Mutating a minibinder against a fern Bet v I domain protein

The target was a Bet v I/major latex protein domain-containing protein from the fern family Pteridaceae, and the sequence used may represent just one domain of it.

Target sequence: MTRPCLRCLLLQTKTNEYEGQFKCKVSARRLWRSIVQDAHHSLPNAVPKCIACVEYDGPPAQPGSLRILYYQRDYAIRISKENALDRLVLATKEKFLEVDHDSFRVKIEVVEGGYIGSMVKSYNYIIQFIEGDEPDTCTVHWKVEYKALSQKLKLKMAAMLEEVIPLSIKGIEAYLLSNNEYR

Starting binder, 71 residues: MKTLEELMKEFKKTPFYKQALRVFKFKVKYENAKRLKKGLPPLSKKEQKEIWIKTVKEYGGEELAEELRKE

Co-folded model of the target and the binder:
């Protein structure tokens, strides 16, 4: 019987990725203006049960600027219980790493809060909005790169991201379809 | 039935109190910034109290928020 080699053990701890593509019945420009440029208004209104408010430190949607998502009480409690965390997730602090206003692409690092320290030691995400073939449509490309604290937490992160990210996109789409903001 | 003072004392011991203060301060700051850009006056004391009561309802519960409204 062969021993697990160090290379196999190291591969089990490598950076993990989530990728998804989602068709939306709103334009890429509307999503960019709402989610990336104006999140302090759009997110609390699109996902009011989750996000209480969004604070900026620096100009929105510029490399180096910070954005802090403050969560609602019931959401923070539910996430802690559902993931068996030993702490409440009350906020997530995000840093804009890359912002391309022409291609509607943003790369963001979670610098503290969220799942940092409880499930992962690093968490970055990239979103790009690509205008669709039909008017007022687009495809949302969403990629997450994370380093889970353990193999068990890697599987838990993967399952959670498969559930949460599509729901987040659907909530934002529904909000924008219900009004004329950011047209 | 607990008094406003008793409810607030209990709330201040939770991590939700500091969160409520941060959320309240920021909501006021951003609303005032929007008003300034539109040439409107900043939030009145009454308008700020309403934001505070709403924030306390979210983080401290309905009973505390109802007692604050009576004040």
């Amino acid at each position: 019987m062969t021993r697990p080699c160090l290379r196999c053990l190291l591969l089990q701890t490598k950076t993990n990725e989530y990728e998804g593509q989602f068709k939306c019945k709103v334009s890429a420009r509307r999503l960019w203006r709402s989610i990336v440029q104006d999140a302090h208004h759009s997110l609390p209104n699109a996902v009011p049960k989750c996000i209480a408010c969004v604070e900026y430190d620096g100009p929105p949607a510029q490399p180096g600027s910070l954005r802090i998502l403050y969560y609602q009480r019931d959401y923070a409690i539910r996430i802690s219980k559902e993931n068996a965390l030993d702490r409440l997730v009350l906020a997530t602090k995000e840093k804009f790493l890359e912002v391309d206003h022409d291609s509607f692409r943003v790369k963001i690092e979670v610098v503290e809060g969220g799942y940092i320290g409880s499930m992962v030691k690093s968490y970055n995400y990239i979103i790009q909005f690509i205008e669709g073939d039909e008017p007022d449509t687009c495809t949302v490309h969403w990629k997450v790169e994370y380093k889970a604290l353990s193999q068990k937490l890697k599987l838990k992160m993967a399952a959670m991201l498969e559930e949460v990210i599509p729901l987040s996109i659907k909530g934002i789409e529904a909000y924008l379809l219900s009004n004329n903001e950011y047209r | 039935m607990k008094t406003l003072e008793e409810l607030m004392k209990e709330f201040k011991k939770t991590p939700f109190y500091k969160q409520a203060l941060r959320v309240f301060k920021f909501k006021v700051k951003y609303e005032n910034a929007k008003r300034l850009k539109k040439g409107l006056p900043p939030l009145s004391k009454k308008e700020q109290k309403e934001i505070w009561i709403k924030t306390v309802k979210e983080y401290g519960g309905e009973e505390l928020a109802e007692e604050l409204r009576k004040e």

The site on the target comprised the strand segments Ala52 to Tyr56 and Tyr70 to Tyr71, helical His40, Arg73 and Ile77, and loop residues Gln72, Leu88 and Leu90. All structures and binding effects were computed rather than measured, and may be mistaken.

On the binder's second helix, Phe16 lay against target Arg73, Ile77, Leu88 and Leu90. Binder Gln19, Arg22 and Val23 gathered around target Tyr70, Phe26 covered target Cys53 to Glu55, and Tyr30 reached target His40. From the third helix, Glu58 and Tyr59 met the target around Gln72. Each mutant was built from, and compared with, the best design so far, called the template.

1. The predicted effect of Tyr30Trp/Glu58Asp on target engagement was a large reduction. In the template, Tyr30 rested on target His40 and Glu58 on target Gln72. With a larger ring and a shorter acid, the binder could not be placed reliably, so contacts offered no explanation.

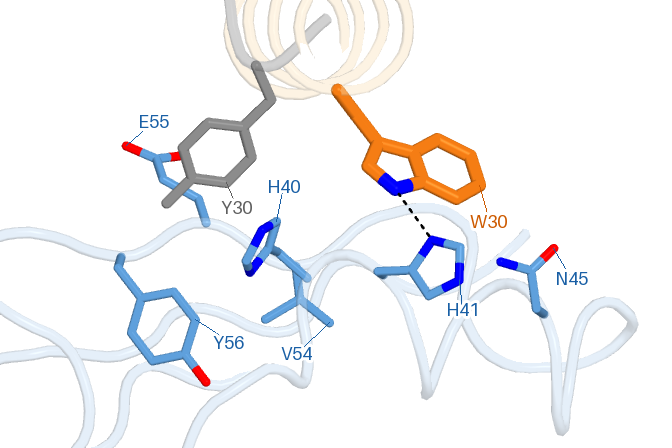
Tyr30Trp near target His40, Val54, Glu55 and Tyr56, with the old side chain gray, the new one orange and target residues blue. Each close-up shows one of several predicted models, with close polar atoms joined by dashes; the text counts only contacts that most of the models share.

2. The Val23Ala/Tyr59Leu mutations were predicted to leave the binder far less able to bind. Val23 had contacted target Ala52, Cys53 and Tyr70, while Tyr59 lay along target Gln72 and Arg73. Smaller side chains may have left these surfaces poorly covered, although the mutant's position was uncertain.

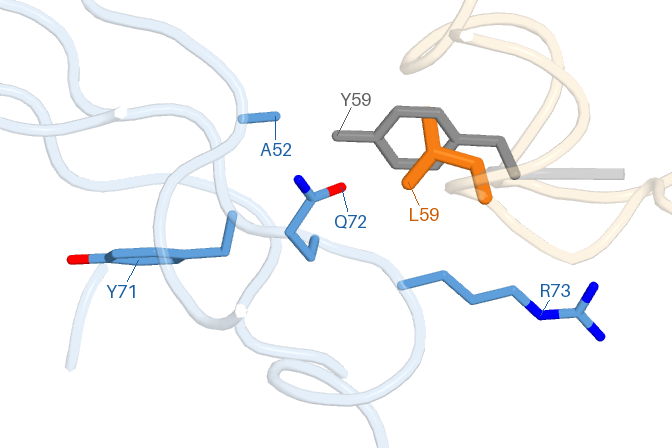
Tyr59Leu, laid onto the template's pose, near target Ala52, Tyr71, Gln72 and Arg73.

3. Introducing Tyr59Phe gave no real shift in predicted binding, and the template was retained. Hydrogen bonds to the target's Tyr71 backbone and to Arg73 disappeared, but the ring stayed against Gln72 and Arg73 and reached Ala52. Binder Pro15 also settled against target Leu88. The hydroxyl seemed dispensable, perhaps because added packing compensated.

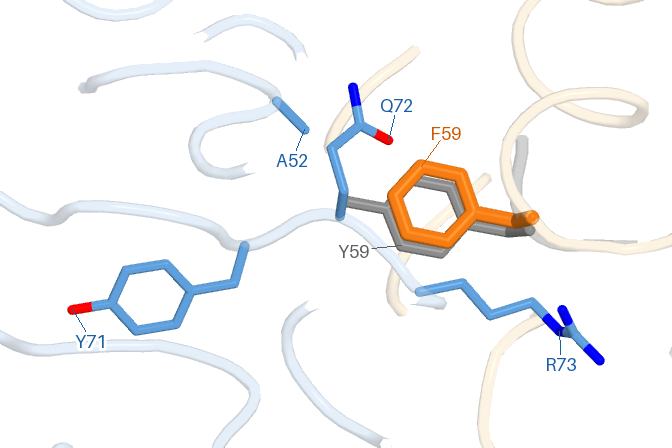
Tyr59Phe beside target Ala52, Tyr71, Gln72 and Arg73.

4. Pro15Phe/Phe26Arg was expected to render the binder much less potent than the template. Pro15 had only grazed target Leu88 and Leu90, whereas Phe26 spanned target Cys53, Val54 and Glu55. No dependable complex emerged; either bulk at 15 or a flexible, charged chain at 26 could have been responsible.

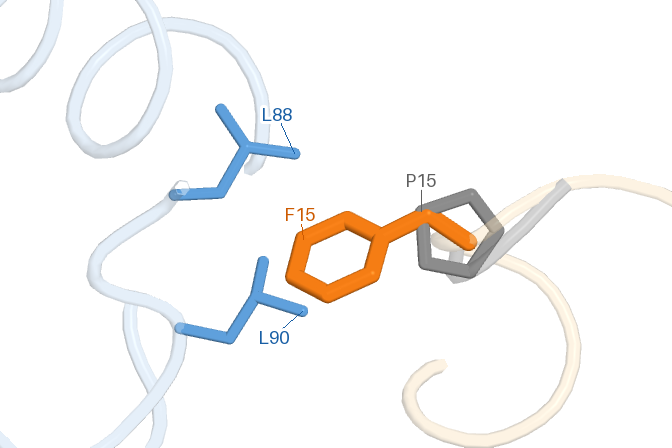
Pro15Phe, superimposed on the template's pose, near target Leu88 and Leu90.

5. With Gln19Phe/Tyr59Met, modelled target engagement fell sharply. Gln19 had leaned on target Tyr70 and hydrogen-bonded to the backbone of target Tyr71 and Leu90. A phenyl ring cannot make those bonds, and methionine removed the flat ring at 59, but the mutant's placement was uncertain and neither mutation was isolated.

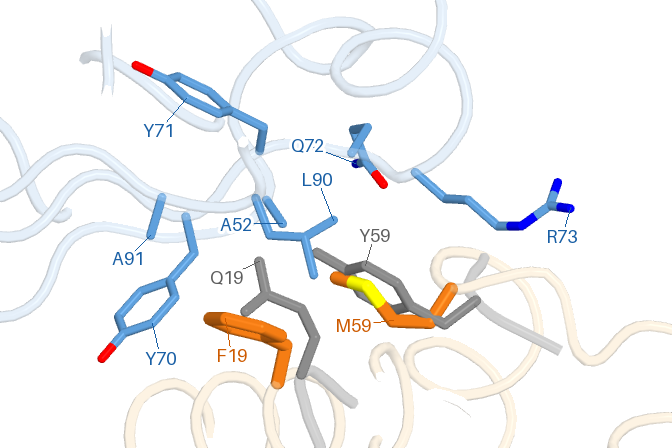
Gln19Phe/Tyr59Met among target Ala52, Tyr70 to Arg73, and Leu90.

6. Glu58His was predicted to leave the binder less able to bind. Like the glutamate, histidine touched target Gln72, and it added hydrogen bonds to that residue and to the target's Arg73 backbone. The contacts did not explain the decline: extra hydrogen bonds were no guarantee of improvement.

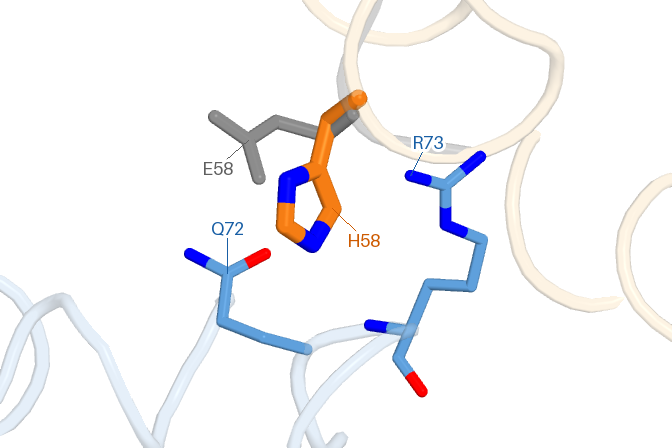
Glu58His beside target Gln72 and Arg73.

7. Introducing Glu58Arg/Gly60Glu brought a decline in computed binding. The first mutation reversed a charge beside target Gln72, and the second replaced a glycine that had no lasting target contact. Without a trustworthy arrangement for the mutant, the cause stayed open.

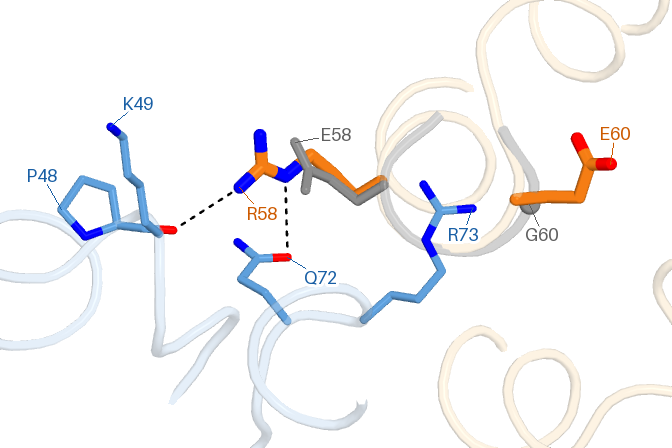
Glu58Arg/Gly60Glu with target Pro48, Lys49, Gln72 and Arg73.

8. Phe16Val/Glu58Thr was expected to make the binder far less potent, and its position became uncertain. Valine probably could not span the largely hydrophobic patch that Phe16 had covered around target Ile77, Leu88 and Leu90. Threonine, a weak helix former replacing the glutamate beside target Gln72, may also have contributed.

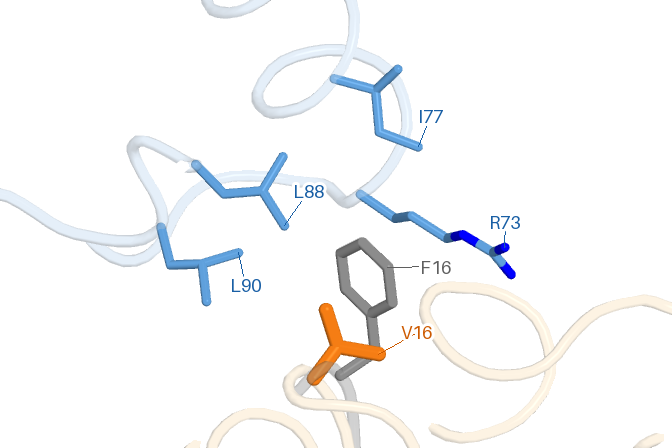
Phe16Val, laid onto the template's pose, among target Arg73, Ile77, Leu88 and Leu90.

9. The computed effect of Tyr59Glu/Gly61Gln on engagement was a steep drop, with no well-defined complex. An acid replaced the ring lying on target Gln72 and Arg73, while loop residue Gly61 had made no consistent contact. Any attraction to that arginine apparently failed to offset the losses.

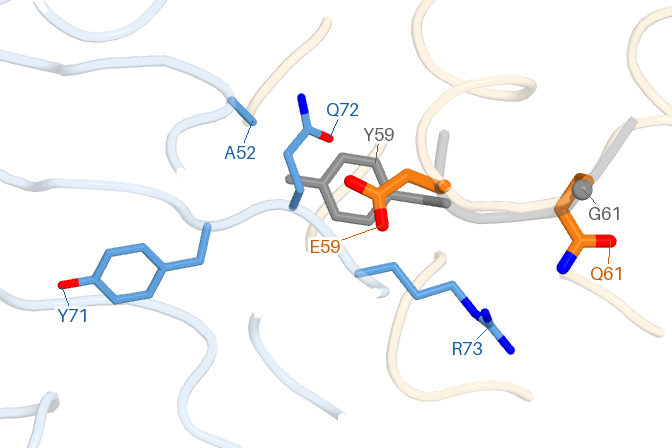
Tyr59Glu/Gly61Gln with target Ala52, Tyr71, Gln72 and Arg73.

10. Gln19Asn/Phe26Glu was predicted to leave the binder much less able to bind. The shorter amide may have fallen short of the target backbone at Tyr71 and Leu90, and the new acid may have repelled target Glu55, where a ring had rested. No reliable structure was available to check either inference.

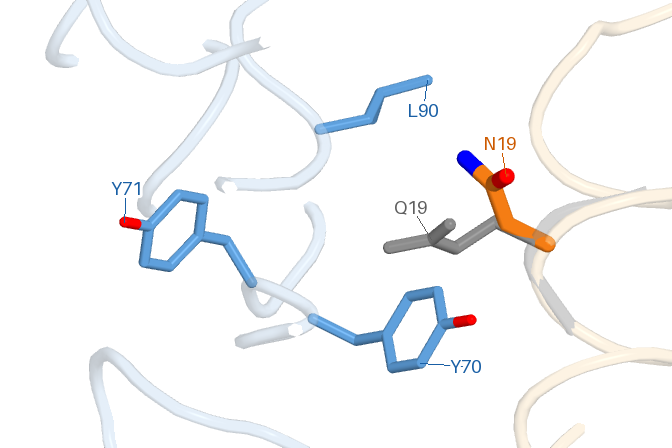
Gln19Asn, superimposed on the template's pose, near target Tyr70, Tyr71 and Leu90.

11. Introducing Gly61Gln alone lowered predicted binding and left the placement unresolved. Since Gly61 had no regular target contact, the binder's loop may have needed glycine's backbone freedom. The loss was milder than in mutant 9, suggesting that Tyr59Glu had carried its own cost.

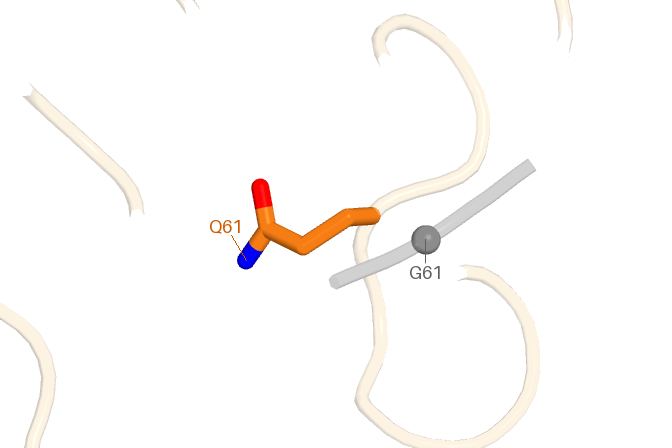
Gly61Gln, with no target residue near enough to be drawn.

12. Phe16Asp was expected to render the binder far less potent, and no convincing complex was found. This single mutation exchanged the ring against target Arg73, Ile77, Leu88 and Leu90 for a small acid. Burying charge is costly, so the patch probably favored hydrophobic bulk despite its arginine.

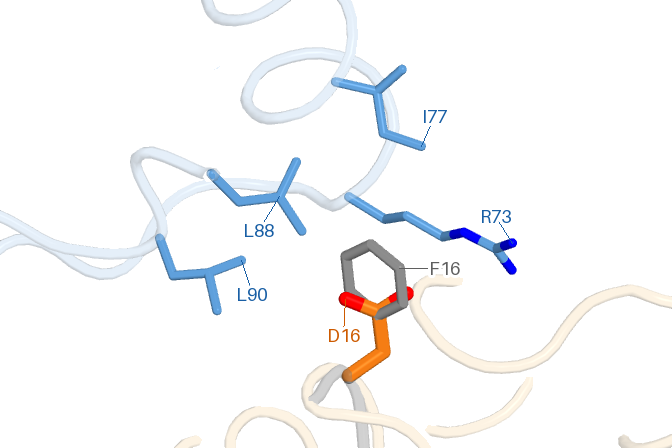
Phe16Asp, laid onto the template's pose, among target Arg73, Ile77, Leu88 and Leu90.

13. With Gln19Met/Tyr30Ile, modelled engagement was reduced. The mutant gave up both the amide that bonded to the target backbone and the ring against target His40. It could not be positioned with confidence, and either mutation could have been the cause.

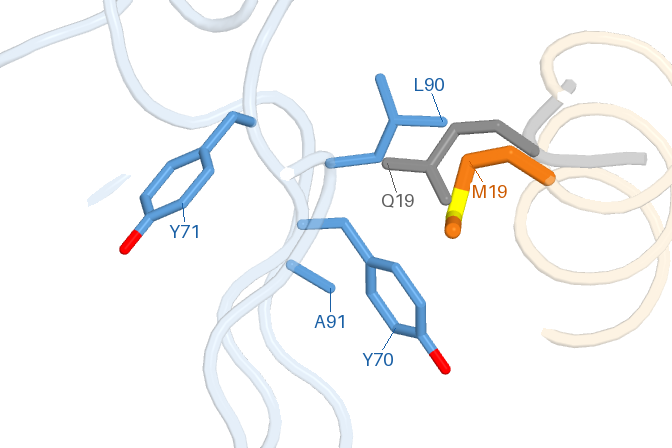
Gln19Met near target Tyr70, Tyr71, Leu90 and Ala91.

14. Gln19Val/Lys34Arg was predicted to leave the binder far better able to bind, and this mutant became the template. Val19 lost glutamine's hydrogen bonds but nestled against target Tyr70 and Leu90, while binder Tyr30 gained a hydrogen bond to the target's Val54 backbone. Neither residue at 34 held a steady target contact. A compact hydrophobe at 19 was thus the likelier explanation, although the mutations were not tested separately.

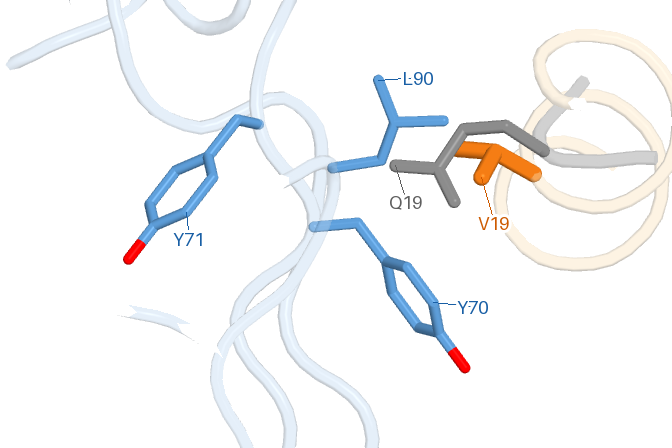
Gln19Val beside target Tyr70, Tyr71 and Leu90.

15. Introducing Phe26Ile/Glu58Asp improved computed binding, and both mutations were carried forward. In the template, Phe26 touched only target Glu55; Ile26 reached Cys53 too, perhaps fitting the strand better. Glu58 had contacted target Gln72 and bonded to the Arg73 backbone, whereas the shorter Asp58 merely brushed them. Binder Tyr59 picked up target Ala52, and Tyr30 lost its bond to target Val54. Neither mutation could be credited alone.

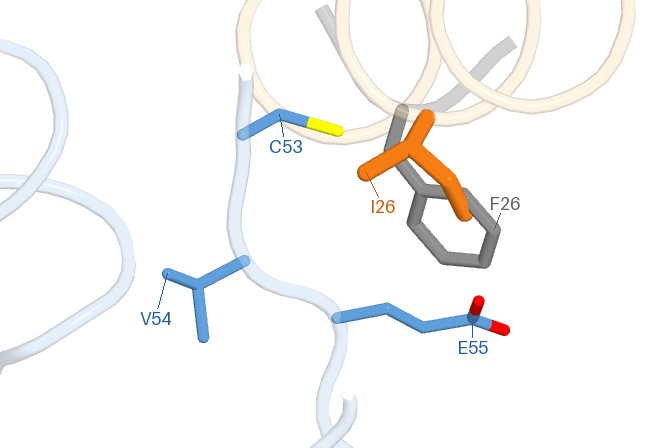
Phe26Ile against target Cys53, Val54 and Glu55.

16. Tyr30Trp/Asp58Phe was expected to render the binder far less potent than the new template. Tyr30 had touched target His40 and Glu55 and hydrogen-bonded to the Tyr56 backbone; Trp30 lay against His40 and Tyr56 and bonded to the Val54 backbone. Phe58, like the aspartate, hardly reached target Gln72 and Arg73, possibly leaving a hydrophobic ring exposed. Binder Ile26 gained contact with target Tyr70, while Tyr59 lost target Ala52.

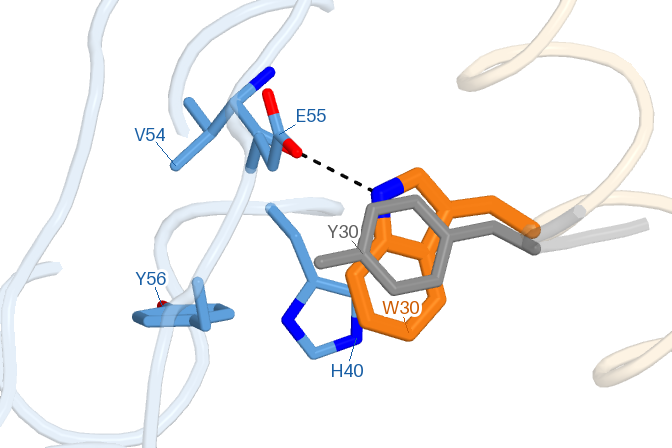
Tyr30Trp in the double mutant, near target His40, Val54, Glu55 and Tyr56.

17. The predicted effect of Tyr30Trp alone on engagement was an improvement, and the mutation was kept. Tryptophan again traded tyrosine's contacts for packing against target His40 and Tyr56 and a bond to the Val54 backbone, plausibly suiting its broad ring and NH donor. This pointed to Asp58Phe as the liability in mutant 16. Trp30 and Asp58 had fared badly together in mutant 1, so their value apparently depended on the other mutations since adopted.

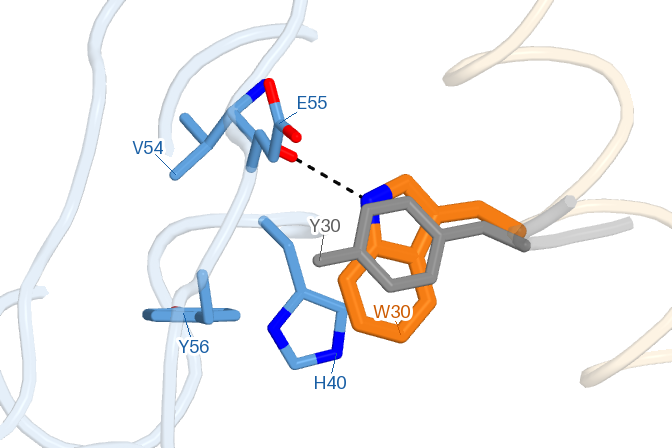
Tyr30Trp alone, near target His40, Val54, Glu55 and Tyr56.

The best design overall was mutant 17, carrying Gln19Val/Phe26Ile/Tyr30Trp/Lys34Arg/Glu58Asp. Its interface was modelled with confidence, and its predicted binding was far better than that of the starting binder.

Final sequence: MKTLEELMKEFKKTPFYKVALRVFKIKVKWENARRLKKGLPPLSKKEQKEIWIKTVKDYGGEELAEELRKE

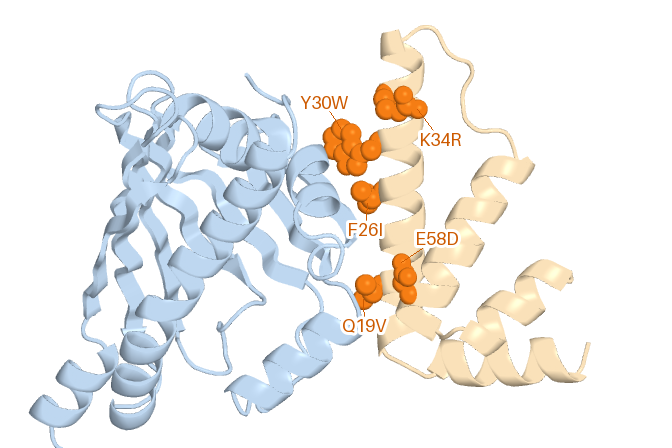
The final complex, with the target pale blue, the binder pale orange and side chains that differ from the start as orange spheres.

Against this target, the predictions favored a mostly hydrophobic face on the binder's second helix. It placed aromatic Phe16 against target Arg73, Leu88 and Leu90, compact Val19 against target Leu90, Val23 against target Ala52, Cys53 and Tyr70, and branched Ile26 against target Cys53 and Glu55. In that setting, tryptophan was preferred at 30, beside target His40 and Tyr56. Binder Arg22 supplied a salt bridge to target Glu55 while resting on Tyr70. On the third helix, either tyrosine or phenylalanine at 59 covered target Ala52, Gln72 and Arg73, and a small acid sufficed at 58.

The predictions disfavored aspartate at binder position 16, histidine or phenylalanine at 58, and glutamine in place of Gly61. Charged residues at 26, alanine at 23 and nonaromatic residues at 59 also looked best avoided, though that evidence came from double mutants.